Designing a minibinder against a universal stress protein: lecture notes

The target is a universal stress protein from Silvimonas.

Target sequence: MSTVLIPVDGSPQALRAVQAALAFSNTEKFTRVVLLNVQPPLQGRVRALISEDRLYAIARDEARKAMAAAIDLVQRAGVILEQRLMIGPVAETVIETSHKVDASQIFMGTRGRGAAAALLLGSVAGKVVHLADVPVTLVN

Starting minibinder: MLPLPPWKRRKPGEKVTPDDIVYVRIVDADTGSLLKAFVVKAGDDVSEIVAAAIELADELAEEHGVEHVVIQIFIAEPGAELPEDVEER

Predicted structure:
């Protein structure tokens, strides 16, 4: 079984990372795709104002929006699809998930959604590459 | 589509050391054509290497008229057999 982990945040780059992974035709295609959405933890006064159930419901709704196009692509390709939602620091959560699912490779966009993510170019990707024990493919 | 270069996987959880080798391939996403491949020591911070690779990939994409590029990054222990498509200077 060849598993690819693909963090998805709704950005065009993340979607292109999914497309690139599905088009991957080296020796074997991936037999399972794990789509991961990582939501940042809420902190301070905002965290105290929201029940745990409501916090998770908000995170789940945001994850669904972020992953919708990617889910459609993977389902059309006929590859085994697993979806994961995690709340936590992005790079560390990506690495933790890669170990849990025994990913053989990580595909991700070079930047996340929004203009602020572009100004932090490479920071998450750099951490992922630094911490990963499998190849990382970045897609712009 | 893009072939995976022959590389050796690190053990899970093994930390990068400054002497580890970072292998980078920058490839035209549409054609699979290799634009550049190189190696560099990891040093203290692989993040700087990754940022530089992303910038270089953007420059190569513009120079070659390529719309989308893929950056394949692999870290190996010192002395690992390197792929033959590496250019050294």
């Amino acid at each position: 079984m060849s598993t690819v982990l693909i963090p998805v945040d709704g950005s065009p780059q993340a979607l292109r990372a999914v497309q690139a992974a599905l088009a991957f035709s080296n020796t074997e295609k991936f037999t399972r795709v794990v789509l991961l959405n990582v939501q940042p933890p809420l902190q301070g006064r905002v965290r105290a104002l929201i029940s745990e159930d409501r916090l998770y419901a908000i995170a789940r709704d945001e994850a669904r929006k972020a992953m919708a196009a990617a889910i459609d692509l993977v389902q059309r390709a006929g590859v085994i699809l697993e979806q994961r939602l995690m709340i936590g620091p992005v790079a560390e959560t990506v690495i933790e998930t890669s170990h849990k699912v025994d990913a053989s490779q990580i595909f991700m966009g070079t930047r996340g959604r929004g203009a602020a993510a572009a100004l932090l170019l490479g920071s998450v990707a750099g951490k992922v590459v630094h911490l990963a024990d499998v190849p990382v493919t970045l897609v712009n | 589509m893009l072939p995976l270069p022959p590389w050796k996987r690190r053990k899970p959880g093994e930390k990068v050391t400054p002497d580890d080798i970072v292998y980078v391939r920058i490839v035209d996403a549409d054609t699979g054509s290799l634009l550049k491949a190189f190696v560099v020591k990891a040093g203290d911070d692989v993040s700087e290497i990754v940022a530089a690779a992303i910038e270089l990939a953007d420059e190569l994409a513009e120079e070659h008229g390529v719309e989308h590029v893929v950056i394949q990054i692999f870290i190996a222990e010192p002395g690992a057999e390197l792929p033959e498509d590496v250019e050294e200077r």

Every structure and every binding outcome described here is computed; none has been measured in a laboratory.

1. The starting design is the first incumbent, and this mutant combines two edits, Val50Leu and Gln72Tyr. Binder Val50 sits on the first helix and packs against Ala125, Gly126 and Val129 of the target. Gln72, on the third strand, only grazes target Val136 and Thr137. The mutant is far less likely to bind, by the model, so the incumbent stays. The prediction no longer settles on one way of docking, which leaves no new contacts to interpret. Both new side chains are larger than the old ones, and extra bulk may be the trouble, but the pair cannot be separated.

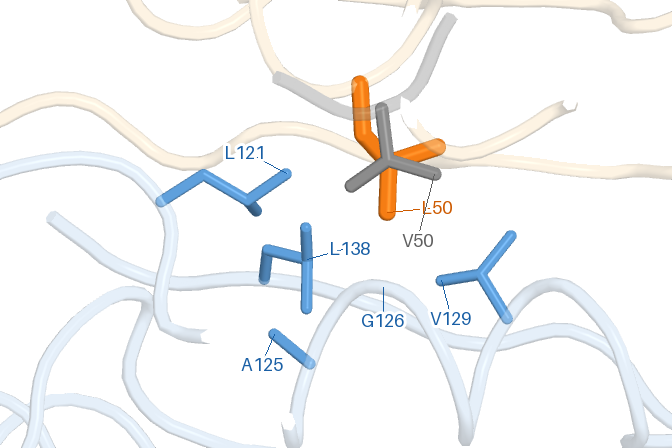
Val50Leu, with the old side chain in gray, the new one in orange and target residues including Ala125, Gly126 and Val129 in blue. The close-ups each come from a single predicted structure, whose polar contacts are dashed; the discussion ignores those that don't recur across predictions.

2. Next comes a single edit, Ile73Trp, on the binder's third strand. Ile73 packs on target Val129 and Leu138, while its backbone hydrogen-bonds with the backbone of Val136. The edit is predicted to impair binding, and the incumbent is kept. Trp73 retains the backbone pairing and touches Val129 and Val136, but loses Leu138; nearby, binder Ile75 also lets go of Val129. The likely reason is size: tryptophan is much bulkier than isoleucine, and this spot seems to have little room to spare.

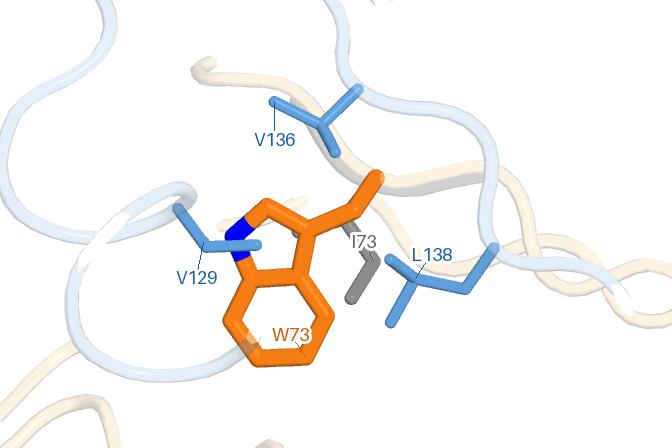
Ile73Trp beside Val129, Val136 and Leu138 of the target.

3. Ser47Leu is an edit on the first helix, where the small, polar Ser47 rests against target Gly126. For this mutant the model foresees essentially no change, and the incumbent remains in place. Leu47 spreads over Gly126, Lys127 and His130, yet binder Val46 loses its contact with Val129 and Ile73 loses Leu138. New greasy contact in one place is probably offset by what slips away in others.

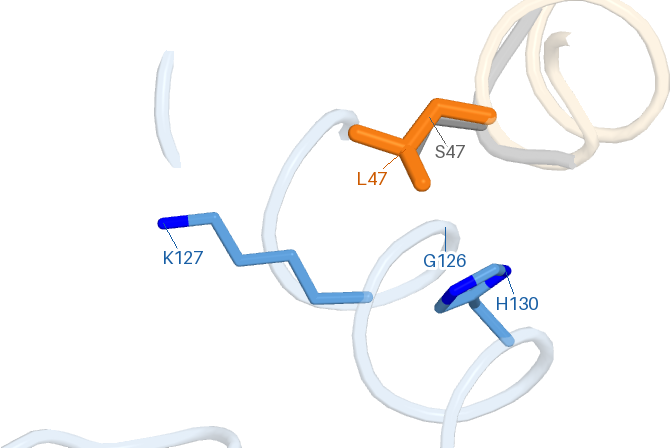
Ser47Leu beside Gly126, Lys127 and His130 of the target.

4. Two loop positions change together in this mutant: Pro3Glu and Gly13Val. Pro3 packs on target Asn26, and the backbone of Gly13 hydrogen-bonds to Asp133. The predicted effect is negative, so neither edit is carried forward. Glu3 now does little more than brush Phe24, and Val13 has no lasting contact with the target. A charged glutamate has little to offer an aromatic ring such as Phe24, and the hydrogen bond to Asp133 is gone as well. Either loss could matter; the mutant does not say which.

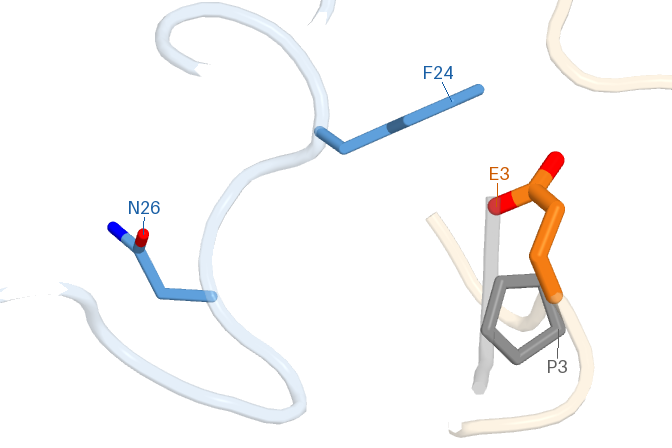
Pro3Glu beside Phe24 and Asn26 of the target.

5. Here the edits are Arg9Phe, in a loop, and Ser47His, on the first helix. Arg9 forms a salt bridge with target Asp102, hydrogen-bonds to the backbone of Ala103 and packs on Val134. Ser47 lies against Gly126. By the model, this mutant is less likely to bind than the incumbent, which stays. Phe9 packs on Pro135 instead, while His47 touches Gly126 and Lys127 and hydrogen-bonds to the backbone of Lys127. An uncharged phenylalanine cannot replace the salt bridge, which may explain the drop, although His47 could share the blame.

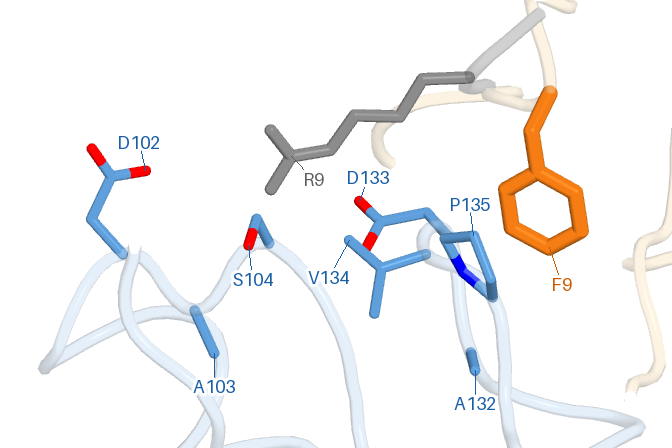
Arg9Phe beside target residues including Asp102, Ala103, Val134 and Pro135.

6. Position 9 changes again, this time as Arg9Tyr, alongside Val46Leu on the first helix. The incumbent's Arg9 still holds Asp102, the backbone of Ala103 and Val134, and Val46 packs on target Val129 and His130. Binding is predicted to suffer, and the incumbent holds its place. Tyr9 settles on Pro135, whereas Leu46 keeps both of the contacts valine had. The missing positive charge opposite Asp102 is a reasonable suspect, since the contacts at position 46 are unchanged, but the two edits were never tested apart.

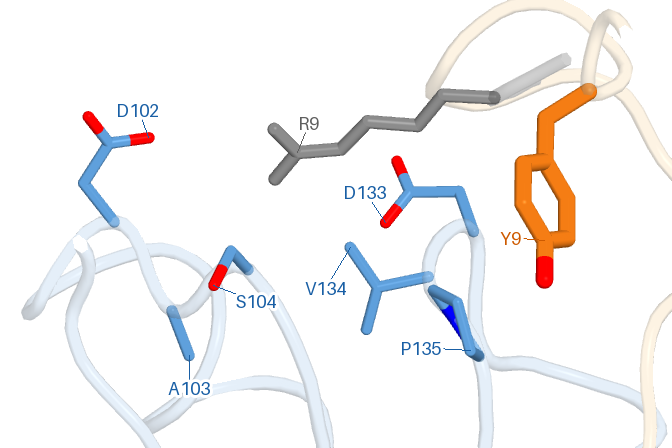
Arg9Tyr beside target residues including Asp102, Ala103, Val134 and Pro135.

7. This mutant pairs Arg9Gln with Ile54Lys. Arg9 has the same three partners as before, and Ile54, on the first helix, packs on target Thr110 and Leu138. The model expects weaker binding, and both edits are dropped. Gln9 merely skims Asp133 and Pro135. Lys54 hydrogen-bonds to the backbone of Thr110 but gives up Leu138, and binder His68 loses its hydrogen bond to Arg16. Glutamine is polar but uncharged, so it cannot rebuild the salt bridge; a charged lysine in place of a greasy isoleucine may also cost something.

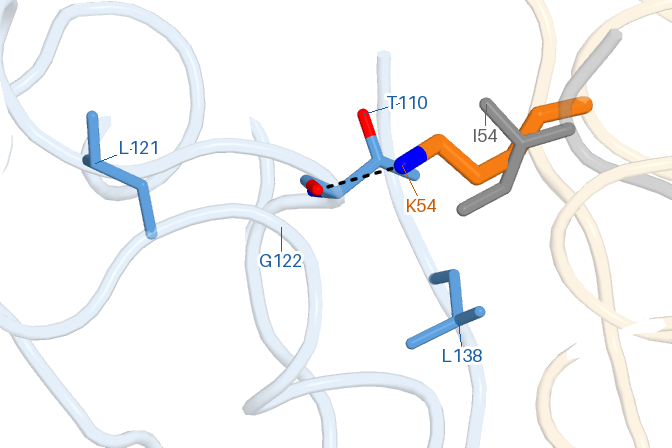
Ile54Lys beside target residues including Thr110 and Leu138.

8. Trp7Phe is a lone edit in the loop near the binder's start, where Trp7 has no lasting contact with the target. The outcome is a predicted tie, and the incumbent is retained. Phe7 does pack on target Val134 and Pro135, and binder Arg9 adds a contact with Asp133. Why these gains bring no predicted benefit is not evident from the contacts.

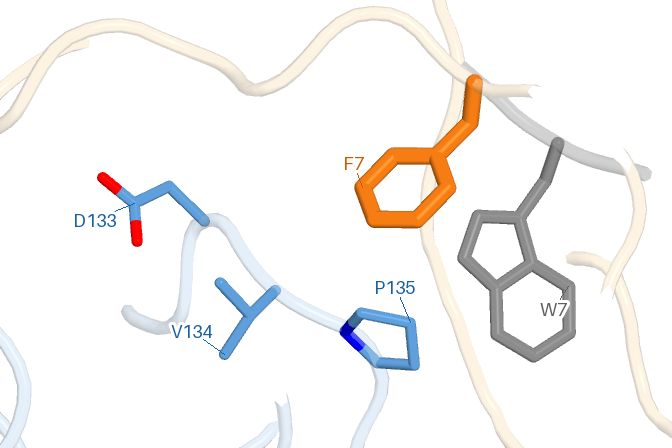
Trp7Phe beside Asp133, Val134 and Pro135 of the target.

9. Two neighbors are edited, His68Tyr and Val69Leu. His68, in a loop, packs on target Arg16 and hydrogen-bonds to it. Val69 begins the third strand, and its backbone makes hydrogen bonds to both the backbone and the side chain of Asn140. The mutant is neither more nor less likely to bind, by the model, and the incumbent stays. Tyr68 gives up the hydrogen bond but still packs on Arg16 and adds Val139; Leu69 keeps only the backbone-to-backbone bond. An aromatic ring against Arg16 may be enough to make up for the lost polar contacts.

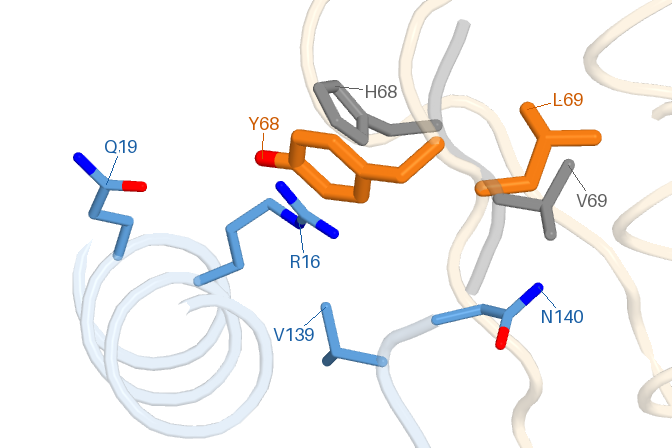
His68Tyr and Val69Leu beside Arg16, Gln19, Val139 and Asn140 of the target.

10. The edits are Trp7His and Val16Ile, both in loops. Trp7 has no lasting contact with the target, while Val16 packs on His130. This mutant is predicted to improve binding, and it becomes the new incumbent, carrying both edits forward. His7 remains without a firm partner, and Ile16 packs on His130 just as valine did. Isoleucine offers a slightly larger greasy surface there, which may help, but the listed contacts hardly change and the two edits cannot be told apart.

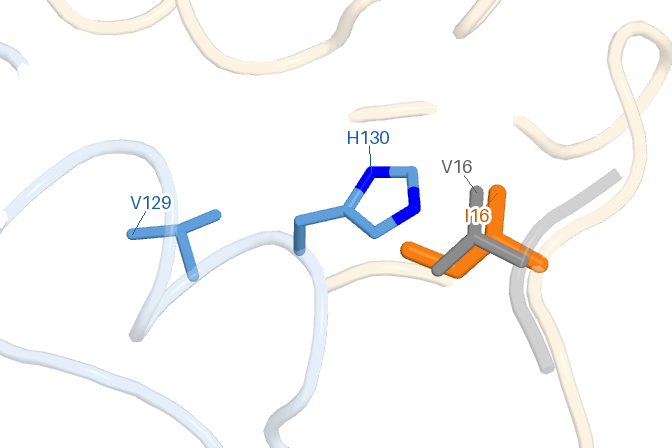
Val16Ile beside Val129 and His130 of the target.

11. Val70Ala is tried alone on the third strand of the new incumbent. Val70 only grazes target Thr137, Leu138 and Val139. The predicted effect is positive, so Ala70 joins His7 and Ile16 in the incumbent. Ala70 touches the same three residues just as lightly, while binder Gln72 now packs on Thr137. A smaller side chain may let the strand settle more comfortably, though the contacts give only faint support for that.

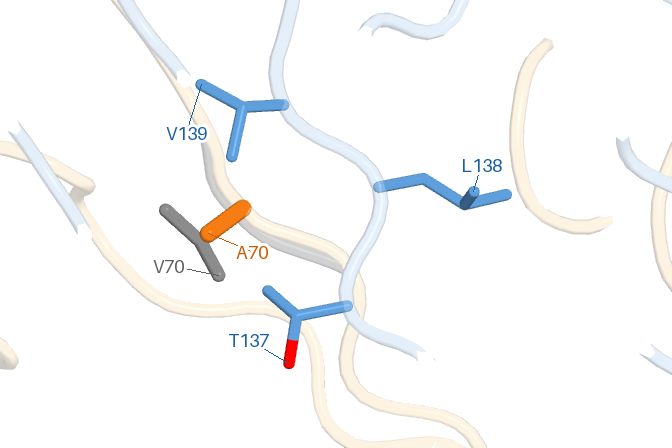
Val70Ala beside Thr137, Leu138 and Val139 of the target.

12. Two more strand edits arrive together: Gln72Phe and Ile73Leu. In the incumbent, Gln72 packs on target Thr137, and Ile73 packs on Val129 and Leu138 while its backbone pairs with Val136. The model sees no real difference, and the incumbent stands. Phe72 still packs on Thr137; Leu73 keeps Leu138 and the backbone bond but loses Val129. Leucine and isoleucine are alike in size and greasiness, which fits so small an effect.

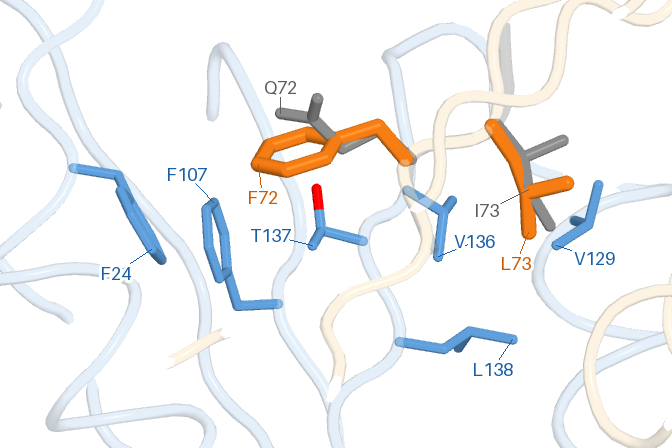
Gln72Phe and Ile73Leu beside target residues including Val129, Val136, Thr137 and Leu138.

13. Lys15Pro is a single loop edit at a position with no lasting contact with the target. Predicted binding is level with the incumbent's, so the edit is not adopted. Pro15 makes no lasting contact either. With nothing at the interface gained or lost at this position, a flat result is unsurprising.

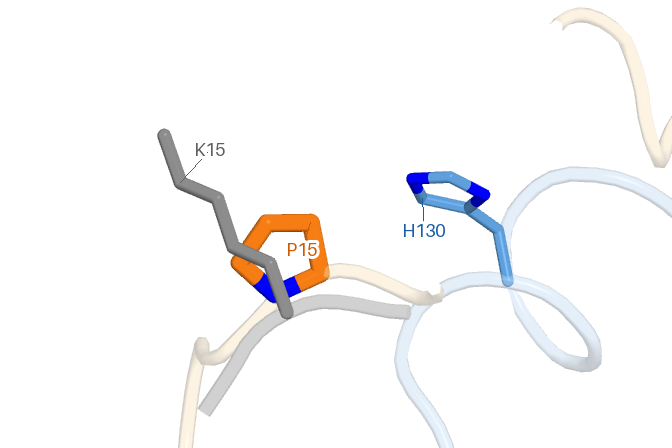
Lys15Pro beside His130 of the target.

14. The edits Asp58Glu and His68Glu change two residues that make polar contacts. Asp58, on the first helix, hydrogen-bonds to target Asn140; His68 packs on Arg16 and hydrogen-bonds to it. Binding is predicted to be far less likely, and the incumbent is untouched. On paper the new contacts look attractive, with Glu58 forming a salt bridge to Arg111 and Glu68 another to Arg16. The loss of the bond to Asn140 may count against the mutant, but the contacts do not account for so large a fall.

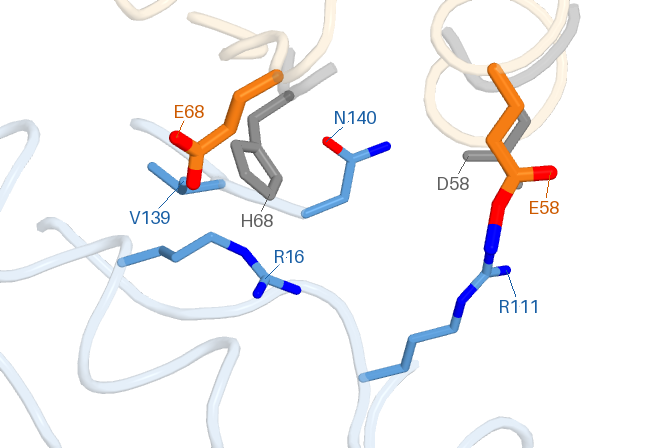
Asp58Glu and His68Glu beside Arg16, Arg111, Val139 and Asn140 of the target.

15. Leu2Ala trims a loop residue near the binder's start that has no lasting contact with the target. This edit leaves the prediction about where it was, and the incumbent keeps Leu2. Ala2 comes only lightly against Asn26. Elsewhere, binder Val27 picks up Phe24 while Gln72 loses Thr137, a trade that may roughly cancel.

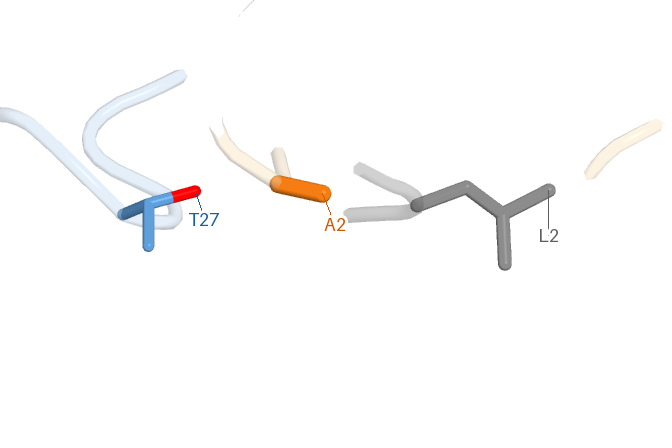
Leu2Ala near Thr27 of the target, with the old binder laid onto the new pose.

16. Asp30Glu, in a loop, is combined with Ile49Leu, on the first helix. Neither original residue has a lasting contact with the target. The mutant is more likely to bind, by the model, and replaces the incumbent with both edits on board. Glu30 and Leu49 do not touch the target either. Other parts of the binder shift: the backbone of Gly13 hydrogen-bonds to Asp133 and Lys15 packs on His130 and Leu131, while Ile16 loses its packing on His130, and Ile54 and Ile73 both lose Leu138. Both edits conserve chemical character, and the contacts do not explain the gain.

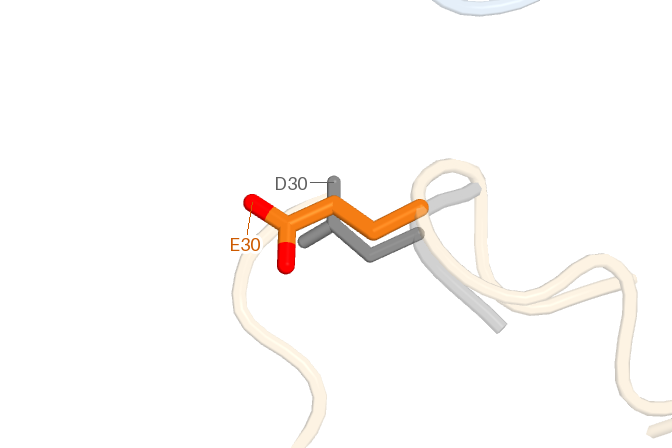
Asp30Glu, with no target residue close enough to be drawn.

The overall best is therefore the mutant carrying Trp7His, Val16Ile, Asp30Glu, Ile49Leu and Val70Ala. The model considers it far more likely to bind than the starting design.

Final design: MLPLPPHKRRKPGEKITPDDIVYVRIVDAETGSLLKAFVVKAGDDVSELVAAAIELADELAEEHGVEHVAIQIFIAEPGAELPEDVEER

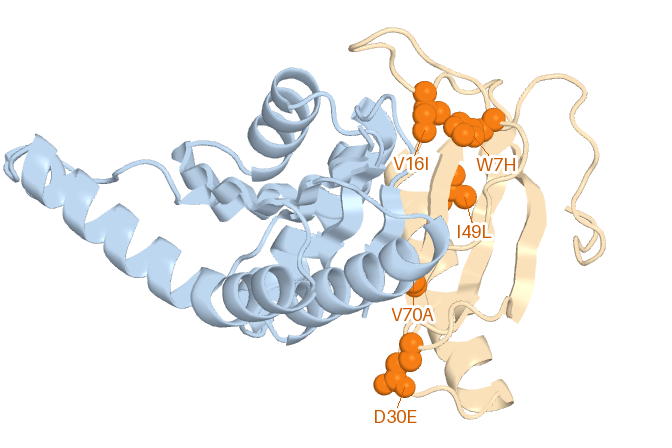
The whole final complex, with the target in pale blue, the binder in pale orange and the side chains that differ from the start as orange spheres.

What does this target want from a binder? The predictions favor a third strand that pairs, backbone to backbone, with target Val136, Leu138 and Asn140 through binder positions 73, 71 and 69. Position 73 should carry a medium-sized greasy side chain: tryptophan is predicted to hurt, while leucine is tolerated alongside Phe72. At position 70, small alanine is favored over valine.

On the first helix, Val46, Val50 and Ile54 supply greasy contact to Val129, Gly126 and Thr110 among others. Keeping them is the cautious choice. Val50Leu appears in a mutant with a large predicted loss, but Gln72Tyr is there too. Leu46 and Lys54 were each tried only alongside a change at Arg9.

In the loops, Arg10 and the backbone of Gly13 engage Ala132 and Asp133, and Ile16 lies against Val129 and His130. Replacing Arg9 with phenylalanine, tyrosine or glutamine accompanies a predicted loss every time, so a positive charge there looks worth keeping. The doubt is real, however: each of those mutants has a second edit, and the salt bridge to Asp102 is not among the final design's contacts.

Near Arg16, histidine or tyrosine at position 68 appears to serve. Adding acid at positions 58 and 68 together is best avoided, even though it creates new salt bridges. That is a useful caution: an appealing contact is not a predicted gain. Two of the favored mutants also change residues that never touch the target, so positions away from the interface deserve attention too.